Engineer: The target is a DUF6894 domain-containing protein from Bradyrhizobium, possibly just one domain of it, and the binder is a nanobody.

Target sequence: MVKFFFDLHEGGNVLRDEDGLDLPDGRRAEVKAWHTACDVAKDSAGHGDATVKVLVRDERAAVLTVELNARVSWKD

Starting nanobody: QWQLVESGGGLVQAGGSLRLSCTASGFTFSIKSMGWYRQTAGNEREWVAFIDIDGDTNYADSVKGRFTISRDNAKNTVYLQMNSLKPEDTAVYYCAASKSPLMPRLGRRVYWGQGTPVTVSS

Here is the predicted structure of the unmutated complex.
Amino acid sequence: MVKFFFDLHEGGNVLRDEDGLDLPDGRRAEVKAWHTACDVAKDSAGHGDATVKVLVRDERAAVLTVELNARVSWKD
Amino acid sequence: QWQLVESGGGLVQAGGSLRLSCTASGFTFSIKSMGWYRQTAGNEREWVAFIDIDGDTNYADSVKGRFTISRDNAKNTVYLQMNSLKPEDTAVYYCAASKSPLMPRLGRRVYWGQGTPVTVSS
Repeated sequence: MVKFFFDLHEGGNVLRDEDGLDLPDGRRAEVKAWHTACDVAKDSAGHGDATVKVLVRDERAAVLTVELNARVSWKD
Repeated sequence: QWQLVESGGGLVQAGGSLRLSCTASGFTFSIKSMGWYRQTAGNEREWVAFIDIDGDTNYADSVKGRFTISRDNAKNTVYLQMNSLKPEDTAVYYCAASKSPLMPRLGRRVYWGQGTPVTVSS
């Protein structure tokens, strides 16, 4: 088990994860970050473009980032 | 209307056990994470335990080995089995739920119960 931390970046704001989550490995952390980013992005529905980034760290360093970008274009 | 319904709090002697439960109902979205916080008078809420919809768990160091969190996904119910209770565990325990993994620890999109008091006497 490794403790991973998931910092949420949304609209220029950062919510730092100070508690972490014990997971078997970085693949499991990637899946958690993906799901978190998707769920946060879903809350932006009806509010135009969205950028959501989840930075995954372990106790030593950054491990990976999941970034989702949604763009709304209305056609005239 | 959404609800988080907590139960199981009360008075117990040191060394004893309690089981808290919290059931989420009335939400128009799936609850992906549930957990427990506790608060003593004059202090900020302290995280206790967390469980994801996948069953991944994490615990505060102060409760590891004594408390066990579990959930029944079919009922959107989370349980906190508290064993070997100490007077220091005396607090109001709050259920927390979120539609996103890793909430409530991110402090956003968190739904709170009303709290259930737990008193551990010596």

Which site are we discussing?

Analyst: A helical surface together with neighbouring strands and loops. The structures and binding effects are all computed, and only experiments could confirm them. Numbering runs sequentially along each chain, without an antibody scheme.

Engineer: What does Asn58Gln do in the binder's CDR2 loop?

Analyst: The starting design, our initial reference, has no reliable pose, so Asn58 has no assignable contacts. The variant comes out about level in the prediction. It cannot be placed confidently either, and the reference stays.

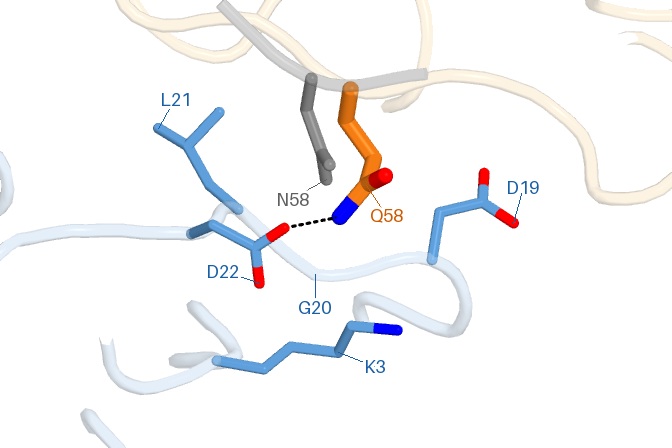
Asn58Gln, with the old side chain gray, the new one orange, and target residues including Leu21 and Asp22 blue. Here and below, any dashes link polar atoms that lie close in one sampled model; a bond that most other predictions lack is treated as absent in the text.

Engineer: What about Phe50Leu, also in CDR2?

Analyst: Phe50 likewise has no defined partners. This mutation is expected to enhance affinity greatly, and the variant becomes the reference. A confident pose appears, with Leu50 against target Leu21. The smaller hydrophobic side chain may fit where the aromatic ring cannot.

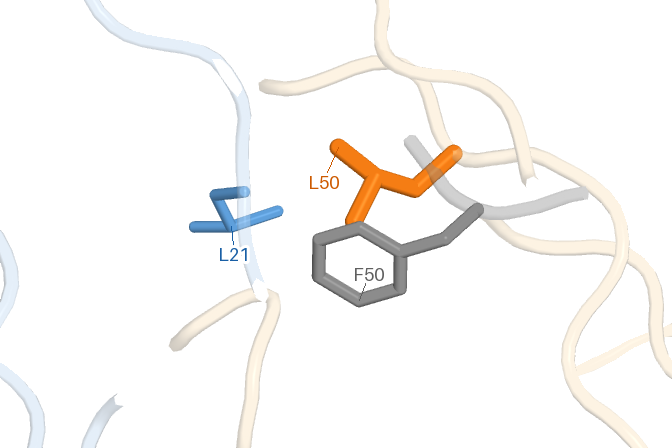
Phe50Leu beside target Leu21.

Engineer: How does Arg105Ile fare in CDR3?

Analyst: Arg105 forms salt bridges with target Asp17 and Asp19, rests against Asp19 and hydrogen-bonds to the Gly20 backbone. The variant falls far behind in the prediction and has no dependable pose. Isoleucine cannot make those polar contacts, which probably explains the loss.

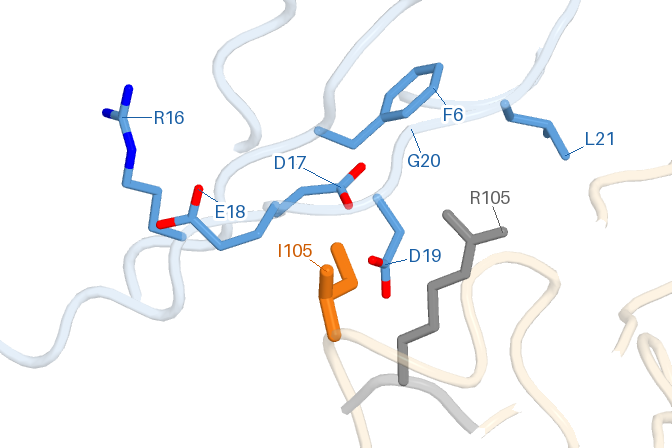
Arg105Ile near target Asp17, Asp19 and Gly20.

Engineer: And Lys99Pro, earlier in that loop?

Analyst: Lys99 lies against target Asp39. The variant outperforms the reference in silico and is carried forward. Pro99 still touches Asp39, although the hydrogen bonds to that residue from the binder's Ser100 backbone and Arg109 disappear. The contacts don't explain the gain; proline might favor a useful loop shape.

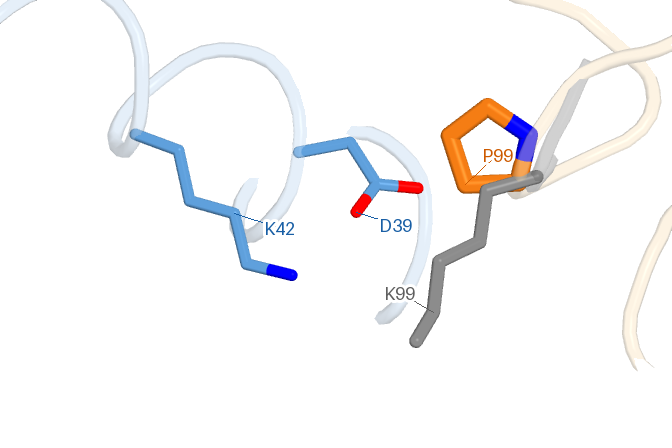
Lys99Pro with target Asp39 and Lys42.

Engineer: With Leu50 and Pro99 in place, what does Asn58Gln do?

Analyst: Asn58 now sits against target Leu21 and Asp22 and hydrogen-bonds to the Asp22 backbone. By the model, the variant is far less likely to bind, and its placement becomes uncertain. Glutamine's extra carbon may push the amide out of position, whereas the starting design had no settled fit to spoil.

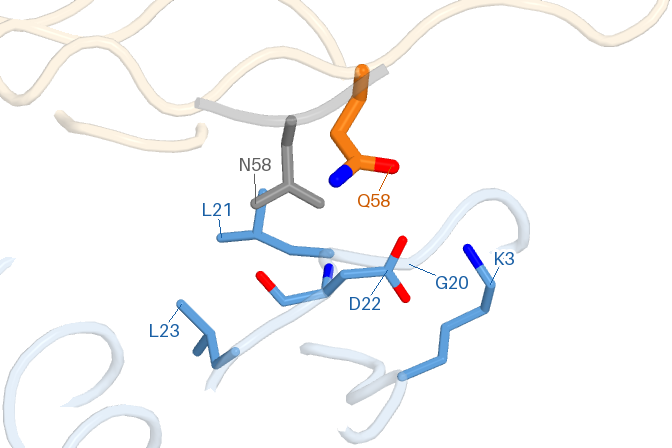
Asn58Gln beside target Leu21, Asp22 and Leu23.

Engineer: What happens with Arg108Pro in CDR3?

Analyst: Arg108 pairs with target Glu10 and Asp43, presses against Asp43 and donates a hydrogen bond to the Val40 backbone. The variant is far inferior by the score, with no trustworthy pose. Losing the charge probably matters, and proline may also distort the loop.

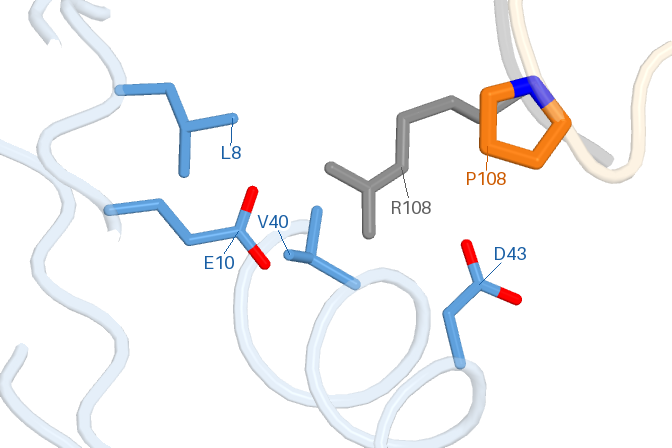
Arg108Pro laid onto the reference pose, near target Glu10, Val40 and Asp43.

Engineer: And Arg108Tyr?

Analyst: It replaces the same arginine between target Glu10 and Asp43, and is expected to reduce affinity sharply. No clear pose emerges. Tyrosine offers bulk and a hydrogen-bond donor, but these apparently cannot stand in for a positive charge.

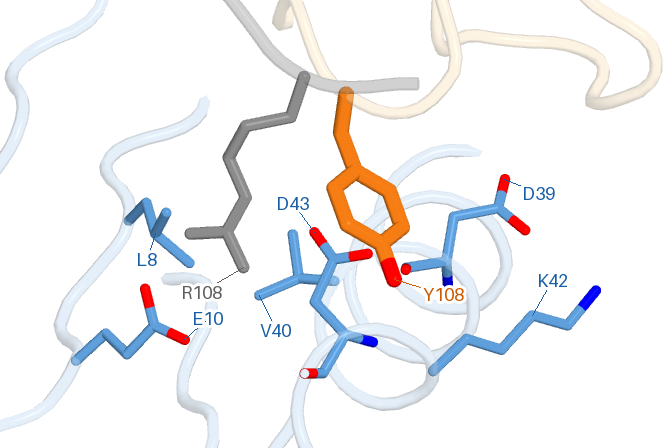
Arg108Tyr laid onto the reference pose, with target Glu10, Val40 and Asp43.

Engineer: What does the model make of Ser100Met in CDR3?

Analyst: Ser100 touches His35 and hydrogen-bonds to Asp39 on the target helix. The variant underperforms badly in silico and cannot be placed reliably. Methionine lacks the hydroxyl and may be too large so close to the helix.

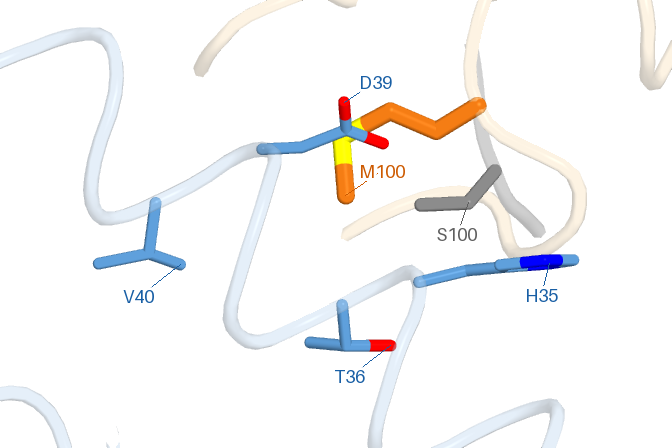
Ser100Met laid onto the reference pose, by target His35, Thr36 and Asp39.

Engineer: How about Arg105Asp?

Analyst: In this reference, Arg105 forms a salt bridge with target Asp17, leans on Asp19 and bonds to the Gly20 backbone. Aspartate comes out far behind in the prediction, without a settled pose. Its negative charge is probably repelled by this acidic loop.

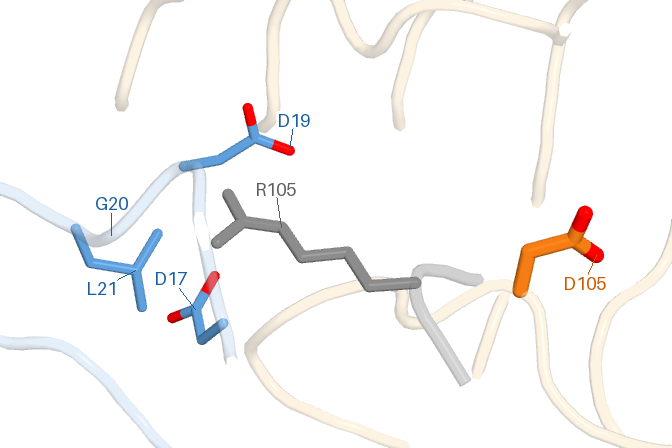
Arg105Asp laid onto the reference pose, near target Asp17, Asp19 and Gly20.

Engineer: And Arg105Ile, now alongside Pro99?

Analyst: The arginine has those same partners, target Asp17, Asp19 and Gly20. Binding is much less likely, by the model, and the pose is unresolved. Since a neutral side chain also fails, merely avoiding repulsion seems insufficient.

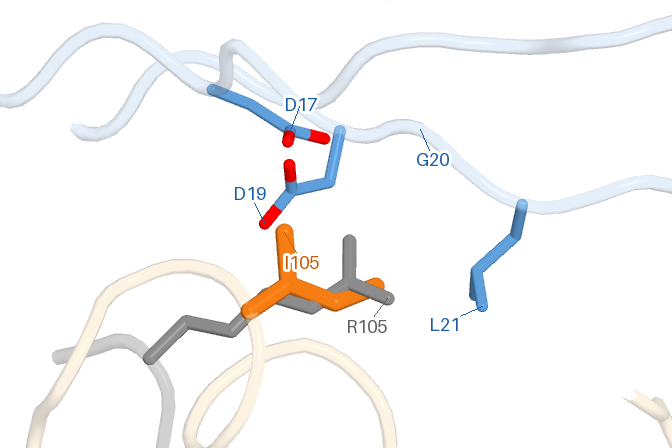
Arg105Ile with target Asp17, Asp19 and Gly20.

Engineer: What follows from Pro99Ser?

Analyst: Pro99 rests on target Asp39. Serine is far inferior by the score and leaves no convincing pose. It may give up proline's rigidity without supplying a useful contact in return.

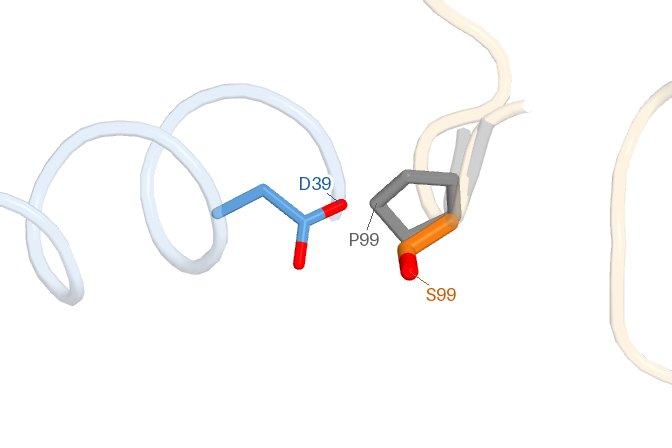
Pro99Ser laid onto the reference pose, beside target Asp39.

Engineer: And from Pro99Asn?

Analyst: Again the proline against target Asp39 is replaced. This variant comes out ahead in the prediction and becomes the reference. Asn99 both touches Asp39 and hydrogen-bonds to it. Binder Asp52 and Asp56 gain packing against target Lys32, and Asp56 also against Leu23. Meanwhile, binder Trp47, Asp61 and Ser100 lose their respective links to target Asp19, Lys3 and Asp39. Asparagine may have a reach that suits Asp39 better than short serine or long lysine, though the wider adjustments could contribute.

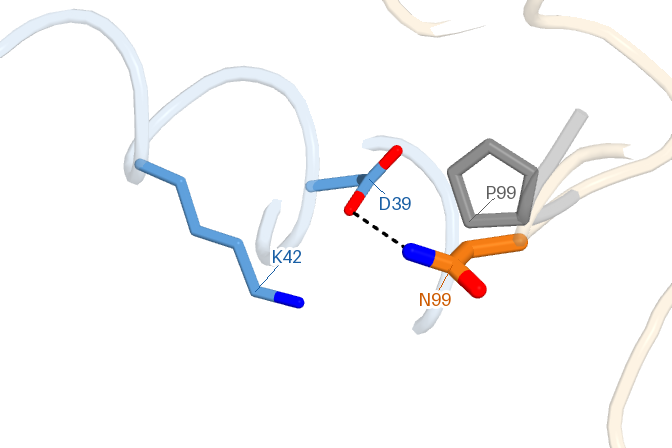
Pro99Asn with target Asp39 and Lys42.

Engineer: Starting from Leu50 and Asn99, what does Met103Gln do in CDR3?

Analyst: Met103 lies across target Asp39 and Val40. The mutation is expected to reduce affinity greatly. The pose shifts, and Gln103 instead meets target Asp19 and Leu21 and bonds to the Gly20 backbone. Binder Lys32 pairs with target Asp39 and binder Trp47 regains target Asp19, but the new packing by Asp52 and Asp56 is lost, and binder Asp61 approaches the similarly charged target Asp22. A polar amide probably suits the Val40 surface less well than methionine does.

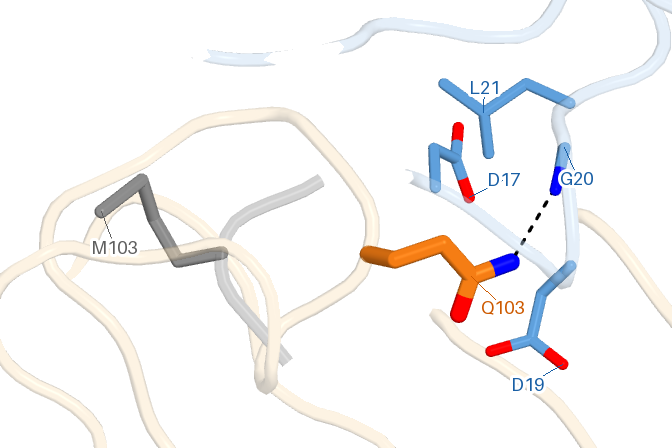
Met103Gln, with the old binder laid onto the new pose, near target Asp19, Gly20 and Leu21.

Engineer: How does Asn58Gln fare in this reference?

Analyst: Asn58 still contacts target Leu21 and Asp22, including the backbone hydrogen bond. The variant underperforms by a wide margin in silico and has no reliable placement, again suggesting that the amide needs the shorter side chain.

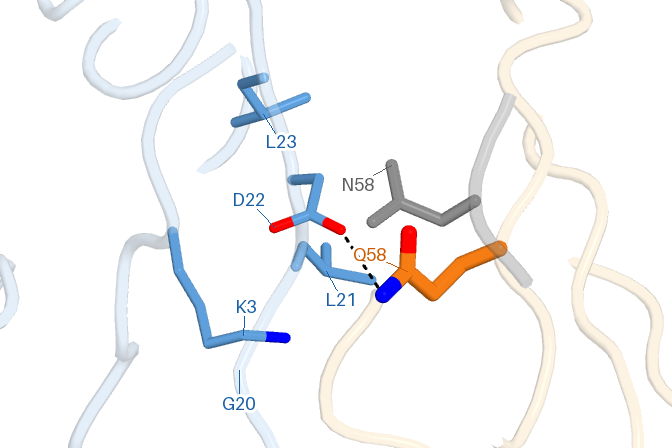
Asn58Gln near target Leu21, Asp22 and Leu23.

Engineer: What about Arg105Ile alongside Asn99?

Analyst: Here Arg105 holds target Asp17 by a salt bridge and the Gly20 backbone by a hydrogen bond. The variant lands far behind in the prediction. Ile105 does nestle against target Phe6 and Asp17, while binder Leu102 gains target Thr36 and binder Arg109 gains target Glu10 and Val40. However, binder Asp52 and Asp56 lose their packing around target Lys32 and Leu23. The new contacts apparently cannot repay the loss of arginine's polar bonds.

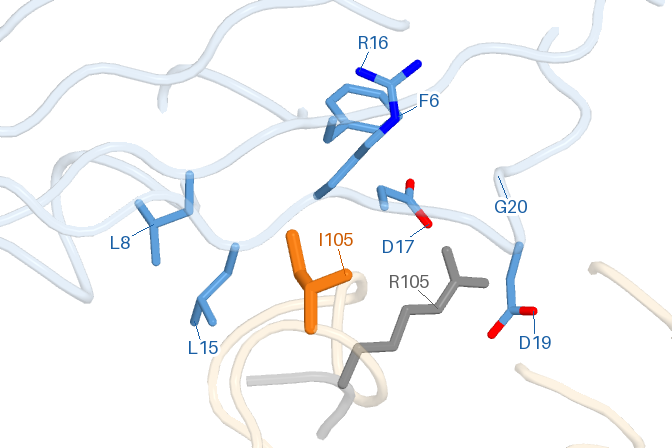
Arg105Ile among target Phe6, Asp17 and Gly20.

Engineer: And Arg108Tyr in this background?

Analyst: Arg108 bridges target Glu10 and Asp43, lies against Val40 and Asp43, and bonds to the Val40 backbone. By the model, the variant is far less likely to bind. Its pose is uncertain, plausibly because the salt bridges are gone.

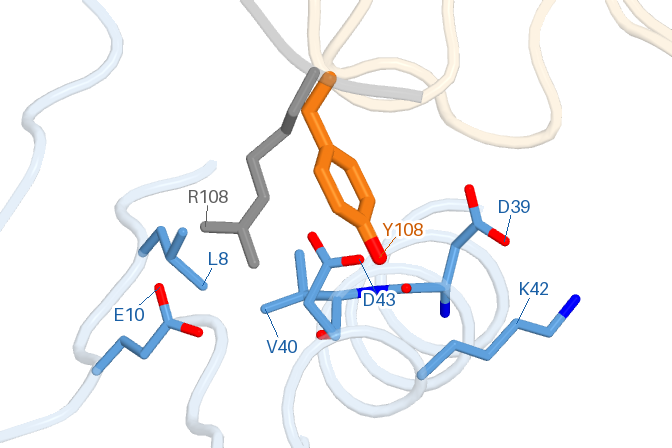
Arg108Tyr laid onto the reference pose, near target Glu10, Val40 and Asp43.

Engineer: What does Arg108Phe give?

Analyst: The arginine's partners are again target Glu10, Val40 and Asp43. Phenylalanine is greatly inferior by the score and yields no dependable pose. As with proline and tyrosine, the missing positive charge is the likely cause.

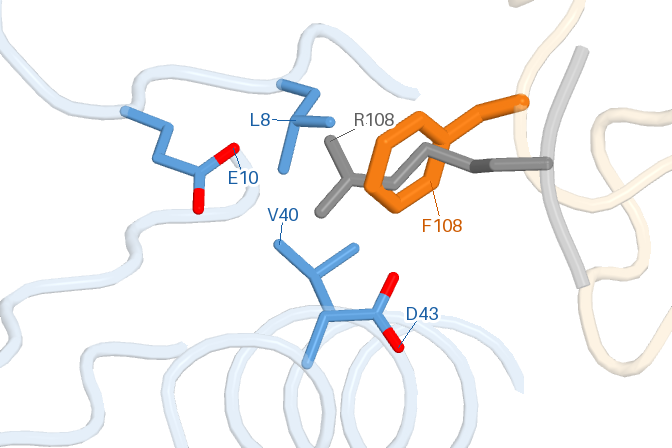
Arg108Phe with target Leu8, Glu10, Val40 and Asp43.

Engineer: Which design is best overall?

Analyst: The one carrying Phe50Leu and Lys99Asn, the latter reached by way of proline. It comes out far ahead of the start in the prediction, with a confidently modelled interface.

Final sequence: QWQLVESGGGLVQAGGSLRLSCTASGFTFSIKSMGWYRQTAGNEREWVALIDIDGDTNYADSVKGRFTISRDNAKNTVYLQMNSLKPEDTAVYYCAASNSPLMPRLGRRVYWGQGTPVTVSS

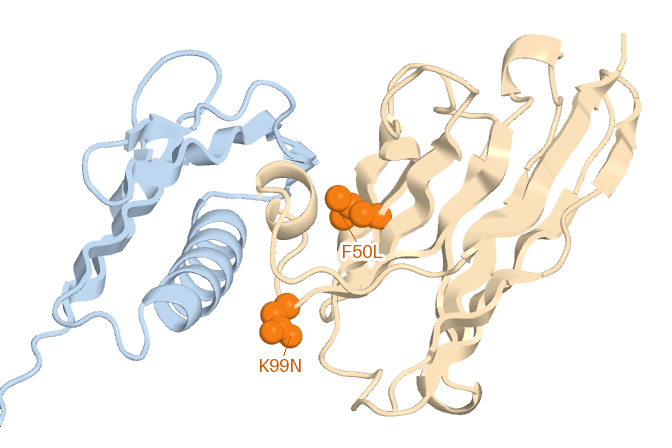
The final complex, with the target pale blue, the binder pale orange and the side chains that differ from the start as orange spheres.

Engineer: So what does this target want from a binder?

Analyst: The predictions favor arginines in CDR3 facing its acidic patches: Arg105 at target Asp17, and Arg108 between target Glu10 and Asp43. They favor asparagine at binder positions 58 and 99, hydrogen-bonding to the target's Asp22 backbone and to Asp39, with small Ser100 and hydrophobic Met103 against the helix. Leucine is preferred to phenylalanine at position 50, although its early contact with target Leu21 is not evident in the final interface.

Other modelled contacts are untested by mutation. Binder Asp52, Asp54 and Asp56 surround target Lys32, with Asp56 also reaching Arg28. Binder Leu102 covers target Phe6 and Leu21, Leu106 covers target Leu8 and Leu15, and Arg109 pairs with target Asp39 and Asp43.

In the binder, the predictions argue against removing the positive charge at 105 or 108, lengthening Asn58 to glutamine, or placing serine at 99, methionine at 100 or glutamine at 103.